Design review of a nanobody against an Acinetobacter YCII-related protein

The site on the target, a YCII-related domain-containing protein from Acinetobacter, posed a mixed chemical problem. Its helices set greasy leucines among charged glutamate and lysine side chains, while a neighbouring strand offered polar backbone groups. A binder had to cover the nonpolar surface without stranding polar atoms away from water or a partner. All structures and binding outcomes here were computed, not measured.

Target sequence: MYIIQLQYQKPLEEVDVYLRDHVKWLKQQFECGHFIAAGRKDPVTGGVLFAKNMPLAELEEILKLDPFQAVAQYDITKLDVGLTHADFENLKGI

Starting nanobody: QVQLQESGGGLVQPGGSLRLSCAASGLIYKINAMSWYRQAPGKERELVATTVSSSDTTQYADSVKGRFTISRDNAKNTVSLQMNSLKPEDTAVYYCNLLQFVNRRSQAYWGQGTQVTVSS

Predicted starting complex, target first:
């Protein structure tokens, strides 16, 4: 799976201008099965997205359509989940 | 380093048309996204339209759908915005943006902006 870190490059007031359209984009990615989870960092300096495995170029295309591109920098990490608690074995191999 | 140069802004009457152009130069990766943003006086910058070099995917703000058309020439790294049926509320500085990924990190670049004024 991929872990995508979003680092806000603008104050929260400016980020919030894009929030409605960002959430709309997120919902579309959940509906088509690309994203596993999304969350806001604590403290609120950005967000983290979890995506299923796919070609890296496809993930980059999806991220280029995120309205938060105007206010955030993205860092992509590929994570191969090898160990889990018994209740979370569904994270392996995704 | 990437540089963006907007052109085509100006003064036009309501109902008129303008075509904006943005030329990108420098270290530009084949796969990128080019977008138009605008900022009206006293308002926050907003996305107008986006196009991605590797697909036919385009996106438009609801306020411009059916009136504006984004297009690109990948060989020249040029994006254009055809603006039809212009309204006074379209008055803004229009900014070109380029987004690309290098080593899995996004890089964003902005032009200086071009003024569009729609007034009777």
């Amino acid at each position: 799976m991929y872990i995508i870190q979003l680092q806000y490059q603008k104050p929260l007031e400016e980020v919030d201008v894009y929030l409605r359209d960002h959430v709309k984009w997120l919902k579309q990615q959940f509906e088509c099965g690309h994203f596993i989870a999304a969350g806001r960092k604590d403290p609120v300096t950005g967000g983290v997205l979890f995506a299923k495995n796919m070609p890296l170029a496809e993930l980059e295309e999806i991220l280029k359509l995120d309205p938060f591109q105007a206010v955030a920098q993205y860092d992509i990490t590929k994570l191969d989940v090898g160990l889990t608690h018994a209740d979370f074995e569904n994270l392996k191999g995704i | 380093q990437v540089q963006l140069q907007e052109s085509g802004g100006g003064l036009v009457q309501p109902g008129g048309s303008l075509r904006l152009s943005c030329a990108a130069s420098g270290l530009i990766y084949k796969i990128n996204a080019m977008s138009w943003y605008r900022q009206a006086p006293g308002k926050e910058r907003e996305l107008v339209a986006t196009t991605v070099s590797s697909s036919d995917t385009t996106q438009y703000a609801d306020s411009v759908k059916g009136r504006f058309t984004i297009s690109r020439d990948n060989a020249k790294n040029t994006v254009s915005l055809q603006m039809n049926s212009l309204k006074p509320e379209d008055t803004a500085v229009y900014y070109c943006n380029l987004l690309q990924f290098v080593n899995r990190r996004s890089q964003a670049y902005w032009g200086q902006g071009t003024q569009v004024t729609v007034s009777s």

Numbering runs sequentially along each chain and follows no antibody scheme. At the start, the nanobody's CDR3 lay along target strand residues Gln73 to Ile76, its CDR2 faced the helix carrying target Glu61, Lys64 and Leu65, and its framework met target Val17, Tyr18 and Ala70. Every mutation was made in the binder and compared with the current lead.

1. The model estimated that Val52Leu boosted binding. Valine at this CDR2 position had touched only target Leu65, whereas leucine also reached Lys64. The longer side chain probably covered more of the helix's nonpolar surface, which includes the hydrocarbon stem of lysine. This mutant became the current lead.

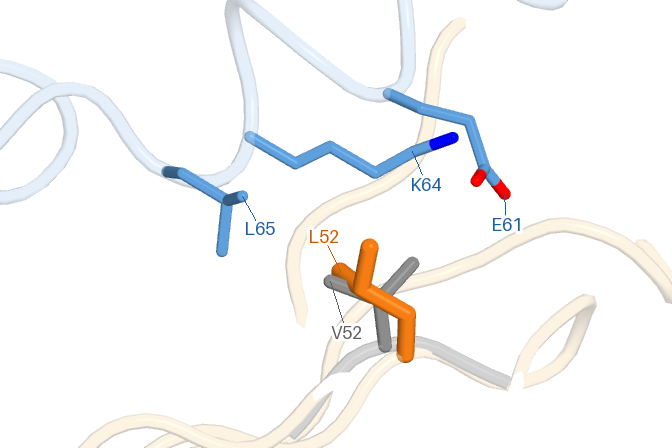
Val52Leu beside target Glu61, Lys64 and Leu65, with the old side chain gray, the new one orange and target residues blue. Each close-up shows one of several predicted models, with close polar atoms joined by dashes; the text goes by what most predictions agree on, which may be fewer bonds.

2. For predicted binding, Arg104Tyr was detrimental. Like arginine, tyrosine at this CDR3 position rested against target Leu56 and Ile76 and paired its backbone with that of Ile76. The contacts therefore did not explain the loss, and arginine stayed.

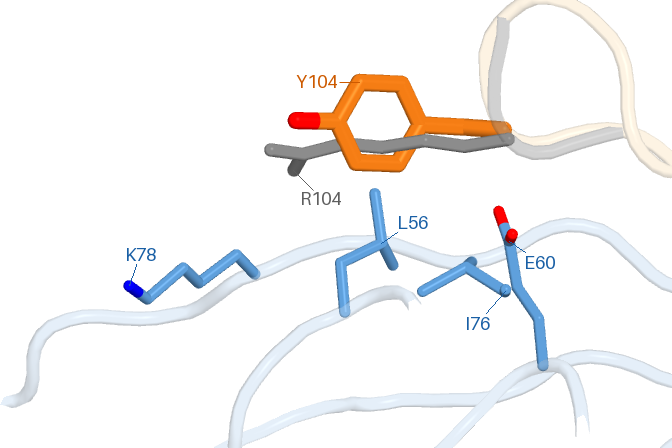
Arg104Tyr with target Leu56, Glu60, Ile76 and Lys78.

3. Adding Phe101His was expected to make binding far weaker. The CDR3 phenylalanine had nestled among target Glu60, Leu63, Lys64, Tyr74 and Ile76, and the mutant could not be placed reliably. A smaller, more polar ring presumably suited the nonpolar surfaces there poorly. The mutation was dropped.

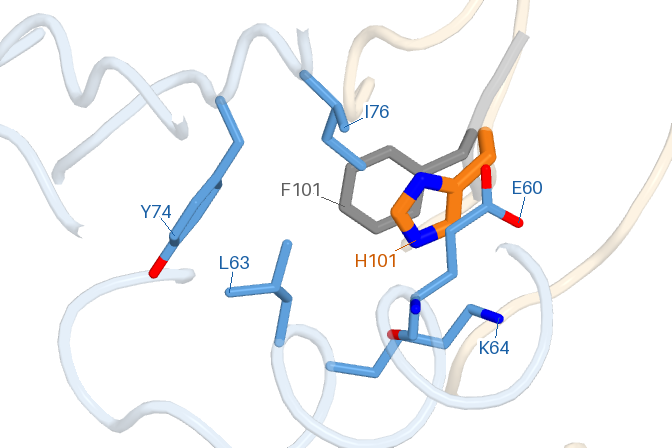
Phe101His laid onto the earlier pose, among target Glu60, Leu63, Lys64, Tyr74 and Ile76.

4. The Ser106Gln mutant's modelled grip was far looser than before. This CDR3 serine had sat against target Tyr74, hydrogen bonding to that residue's backbone through both its hydroxyl and its main chain, which also bonded to target Gln73. Glutamine gave no dependable binding geometry, perhaps because it was too long for so close an approach, and was discarded.

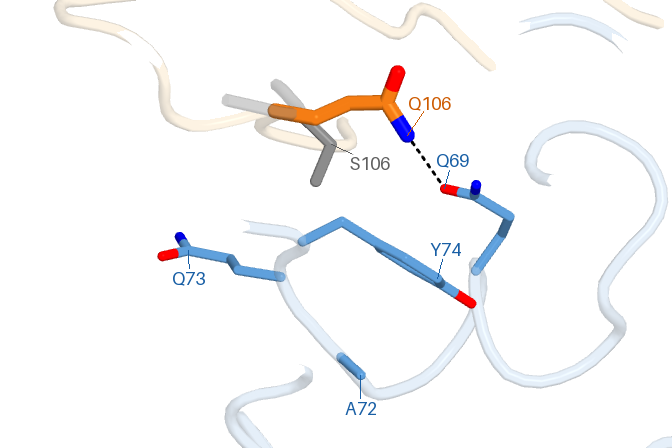
Ser106Gln near target Gln69, Ala72, Gln73 and Tyr74.

5. By the model's estimate, Ser106Val greatly diminished binding. No convincing complex emerged. Valine lacks the hydroxyl that had bonded to the backbone of target Tyr74, and its branched shape may also have crowded the strand. Serine was retained.

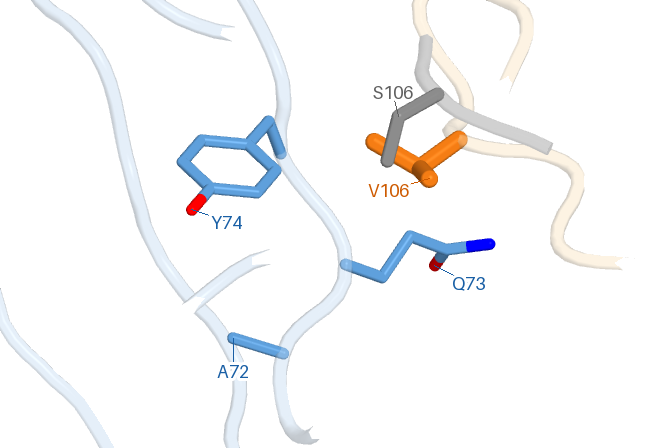
Ser106Val superimposed on the earlier pose, with target Ala72, Gln73 and Tyr74.

6. As far as computed binding went, Arg105Glu was severely detrimental. The CDR3 arginine had lain against target Gln73 and Asp75, forming a salt bridge with the latter. The mutant's placement was uncertain, but reversing the charge plausibly turned that attraction into repulsion. The current lead was unchanged.

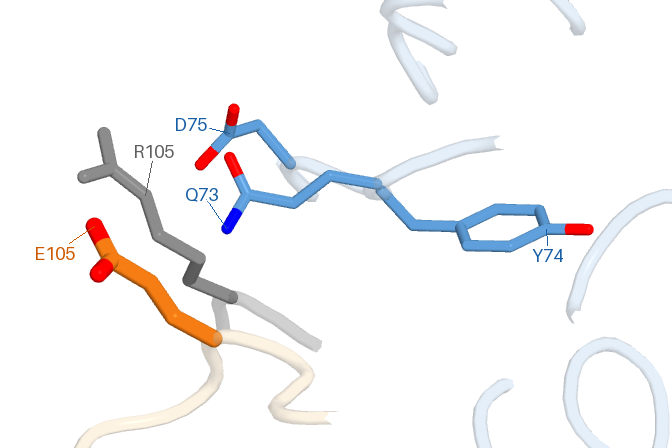
Arg105Glu laid onto the earlier pose, with target Gln73, Tyr74 and Asp75.

7. Introducing Arg104Ile was predicted to make binding much weaker. Arginine had contacted target Leu56 and Ile76, yet hydrophobic isoleucine yielded no trustworthy arrangement and was not kept. Together with the tyrosine result, this suggested that arginine's flexible reach or its charge mattered more than simply matching greasy neighbours.

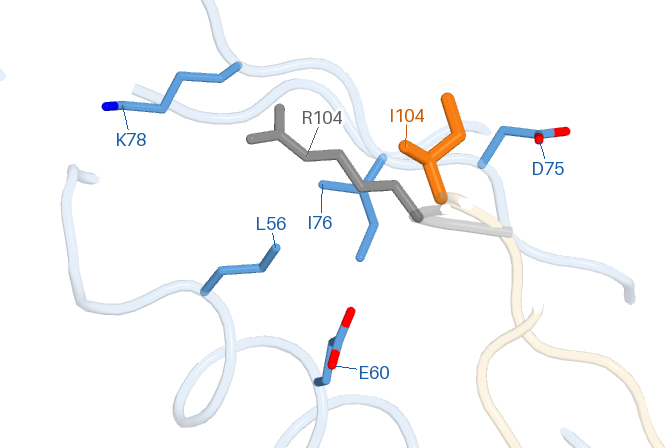
Arg104Ile overlaid on the earlier pose, with target Leu56, Glu60, Asp75, Ile76 and Lys78.

8. The Gln59Phe mutant's predicted hold was looser than the current lead's. Glutamine in CDR2 had leaned on target Leu65, while phenylalanine found no lasting contact. The rigid ring may have been unable to turn toward the leucine as a flexible chain could. Glutamine stayed.

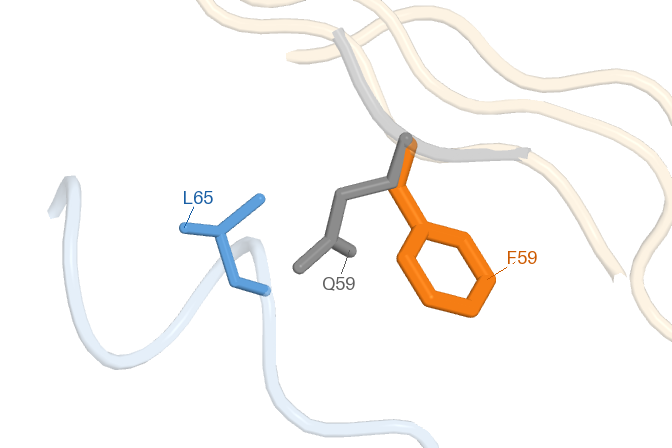
Gln59Phe and target Leu65.

9. The model estimated that Thr50Ser left binding about the same. This CDR2 threonine had only grazed target Leu65, and serine made no consistent contact, so the lost methyl group had apparently contributed little. The mutation was not carried forward.

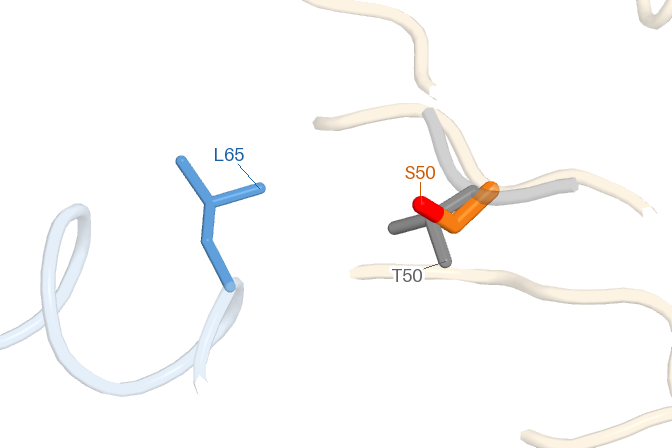
Thr50Ser and target Leu65.

10. In terms of predicted binding, Leu52Arg was strongly detrimental. Leucine had covered target Lys64 and Leu65, and with arginine the nanobody had no well-defined position. A positive charge was probably a poor exchange for a compact hydrophobe beside a lysine and a leucine. The current lead stood.

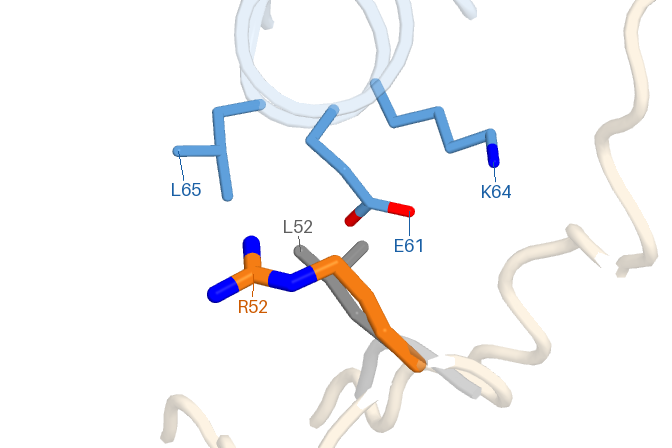
Leu52Arg near target Glu61, Lys64 and Leu65.

11. Adding Thr50Lys was expected to make binding tighter. Where threonine had merely brushed target Leu65, lysine hydrogen bonded to the backbone of target Lys64 and to target Gln69. Binder Asn97 also gained a hydrogen bond to Gln69. Lysine's length seemingly carried a donor to acceptors that neither threonine nor serine could reach. This mutant became the current lead.

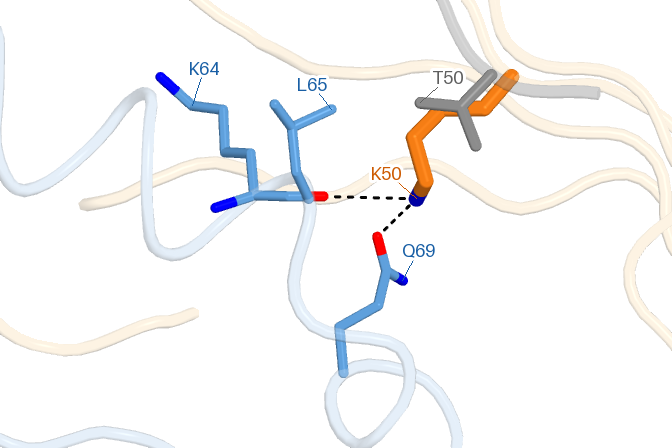
Thr50Lys with target Lys64, Leu65 and Gln69.

12. The Ser106Thr mutant's computed grip was much looser. Threonine preserved serine's interactions with target Gln73 and Tyr74, but binder Lys50 lost its bond to target Gln69, binder Thr57 left target Leu65, and binder Phe101 left target Tyr74. Accommodating even an extra methyl group appeared to shift the wider interface, and the mutation was rejected.

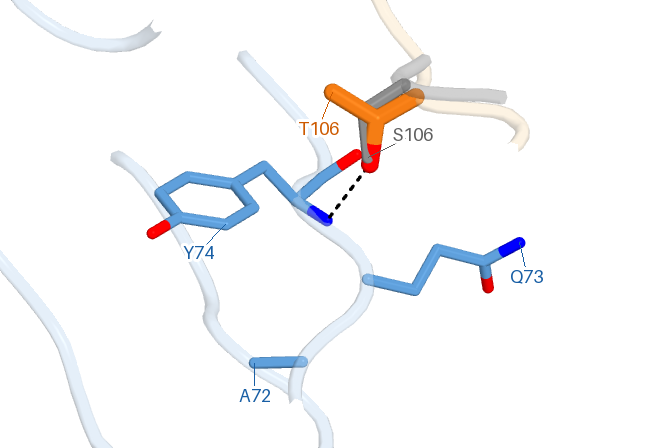
Ser106Thr beside target Ala72, Gln73 and Tyr74.

13. The model indicated that Leu99Tyr diminished binding. Tyrosine kept this CDR3 position's contacts with target Lys64 and Gln69 and added Tyr74, while binder Tyr37 gained contact with target Tyr18. However, binder Ser106 lost its backbone hydrogen bond to target Gln73. The larger ring may have bought packing at the cost of strand alignment. Leucine remained.

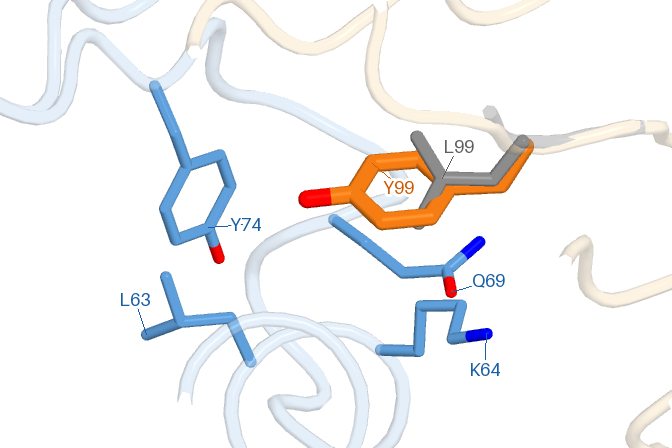
Leu99Tyr among target Leu63, Lys64, Gln69 and Tyr74.

14. For modelled binding, Leu52Arg, now made alongside binder Lys50, was again highly detrimental. Arginine formed a salt bridge with target Glu61 and still touched Leu65, but it gave up target Lys64, and binder Thr57 came off target Leu65. The new ion pair apparently could not repay the lost packing, so leucine was kept.

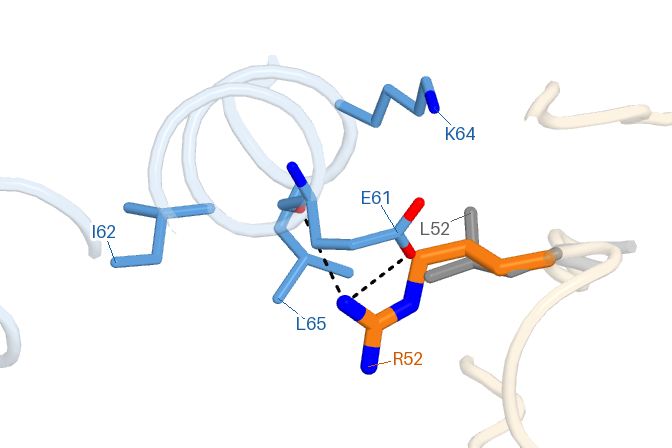
Leu52Arg with target Glu61, Ile62, Lys64 and Leu65.

15. Putting Ser35Leu into the binder was predicted to make binding far weaker. Either residue at this CDR1 position only skimmed target Gln69. Elsewhere, hydrogen bonds from binder Arg45 to target Tyr18 and from binder Lys50 to target Gln69 disappeared, as did binder Thr57's contact with target Leu65. The added bulk probably disturbed how the nanobody sat, and the mutant was set aside.

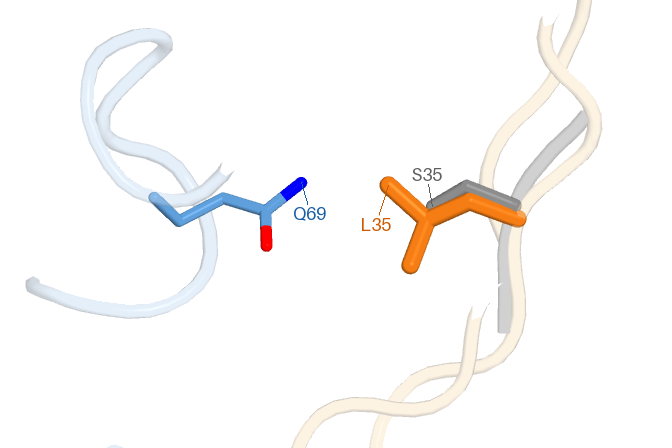
Ser35Leu and target Gln69.

16. The Ile31Asp mutant's predicted grip was tighter than before. Isoleucine in CDR1 had made glancing contact with target Glu61 and Lys64, and aspartate did so only with Lys64. Binder Gln59 also regained contact with target Leu65. Attraction between the new carboxylate and the lysine may have helped, although such faint contact left the cause uncertain. This mutant became the current lead.

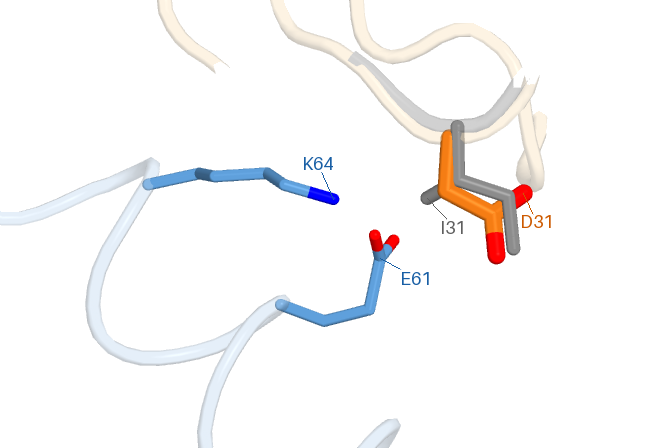
Ile31Asp near target Glu61 and Lys64.

17. The model estimated that Ser106Leu sharply diminished binding. Leucine retained the packing and backbone pairing with target Tyr74, but lost the hydroxyl's bond and the bond to target Gln73. Binder Lys50 and Asn97 also let go of target Gln69, and binder Leu52 of target Lys64. Crowding at the strand again seemed likely, and serine stayed.

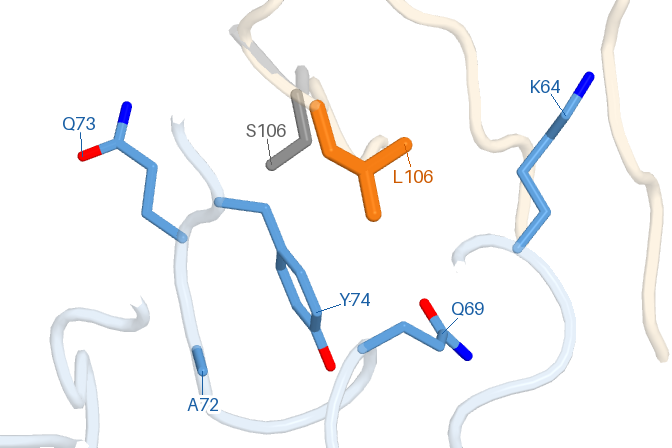
Ser106Leu with target Lys64, Gln69, Ala72, Gln73 and Tyr74.

18. As far as predicted binding went, Ser54Leu was roughly neutral. This CDR2 position traded a hydrogen bond to target Glu61 for packing against it. New backbone hydrogen bonds joined binder Asp31 to target Lys64 and binder Ser55 to target Glu61. The gains and the loss presumably balanced, and the mutation was not adopted.

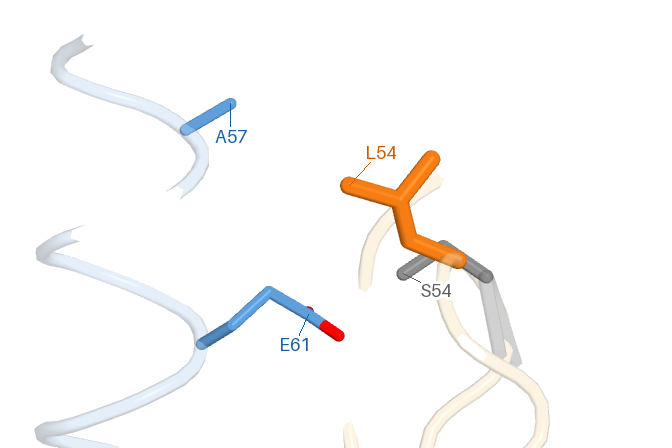
Ser54Leu beside target Ala57 and Glu61.

The best design carried Val52Leu, Thr50Lys and Ile31Asp. It was predicted to bind far better than the starting nanobody, with a confidently modelled interface.

Final sequence: QVQLQESGGGLVQPGGSLRLSCAASGLIYKDNAMSWYRQAPGKERELVAKTLSSSDTTQYADSVKGRFTISRDNAKNTVSLQMNSLKPEDTAVYYCNLLQFVNRRSQAYWGQGTQVTVSS

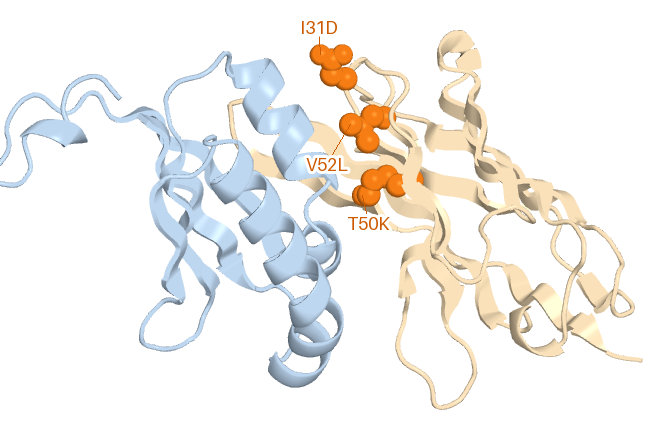
The whole final complex, with the target pale blue, the binder pale orange and the side chains from Ile31Asp, Thr50Lys and Val52Leu as orange spheres.

Against this target, the predictions favored a CDR3 fitted closely to the strand, with backbone pairing to target Tyr74 and Ile76. On the binder, that meant a nonpolar aromatic ring at Phe101, a long flexible side chain at Arg104, a positive charge at Arg105 facing target Asp75, and a small hydroxyl-bearing residue at Ser106, where every replacement tried fared far worse. Along the helical surface, they favored binder Leu52 covering target Lys64 and Leu65, a long donor at binder Lys50 reaching target Gln69 and the Lys64 backbone, and an acidic binder Asp31 near target Lys64. Binder position 54 accepted either serine or leucine.

The predictions disfavored extra bulk at binder positions 35 and 106, the aromatic rings tried at 59, 99 and 104, isoleucine at 104, histidine at 101, arginine at 52 and an acid at 105. A new local contact, even a salt bridge, did not improve modelled binding when established contacts elsewhere were lost with it.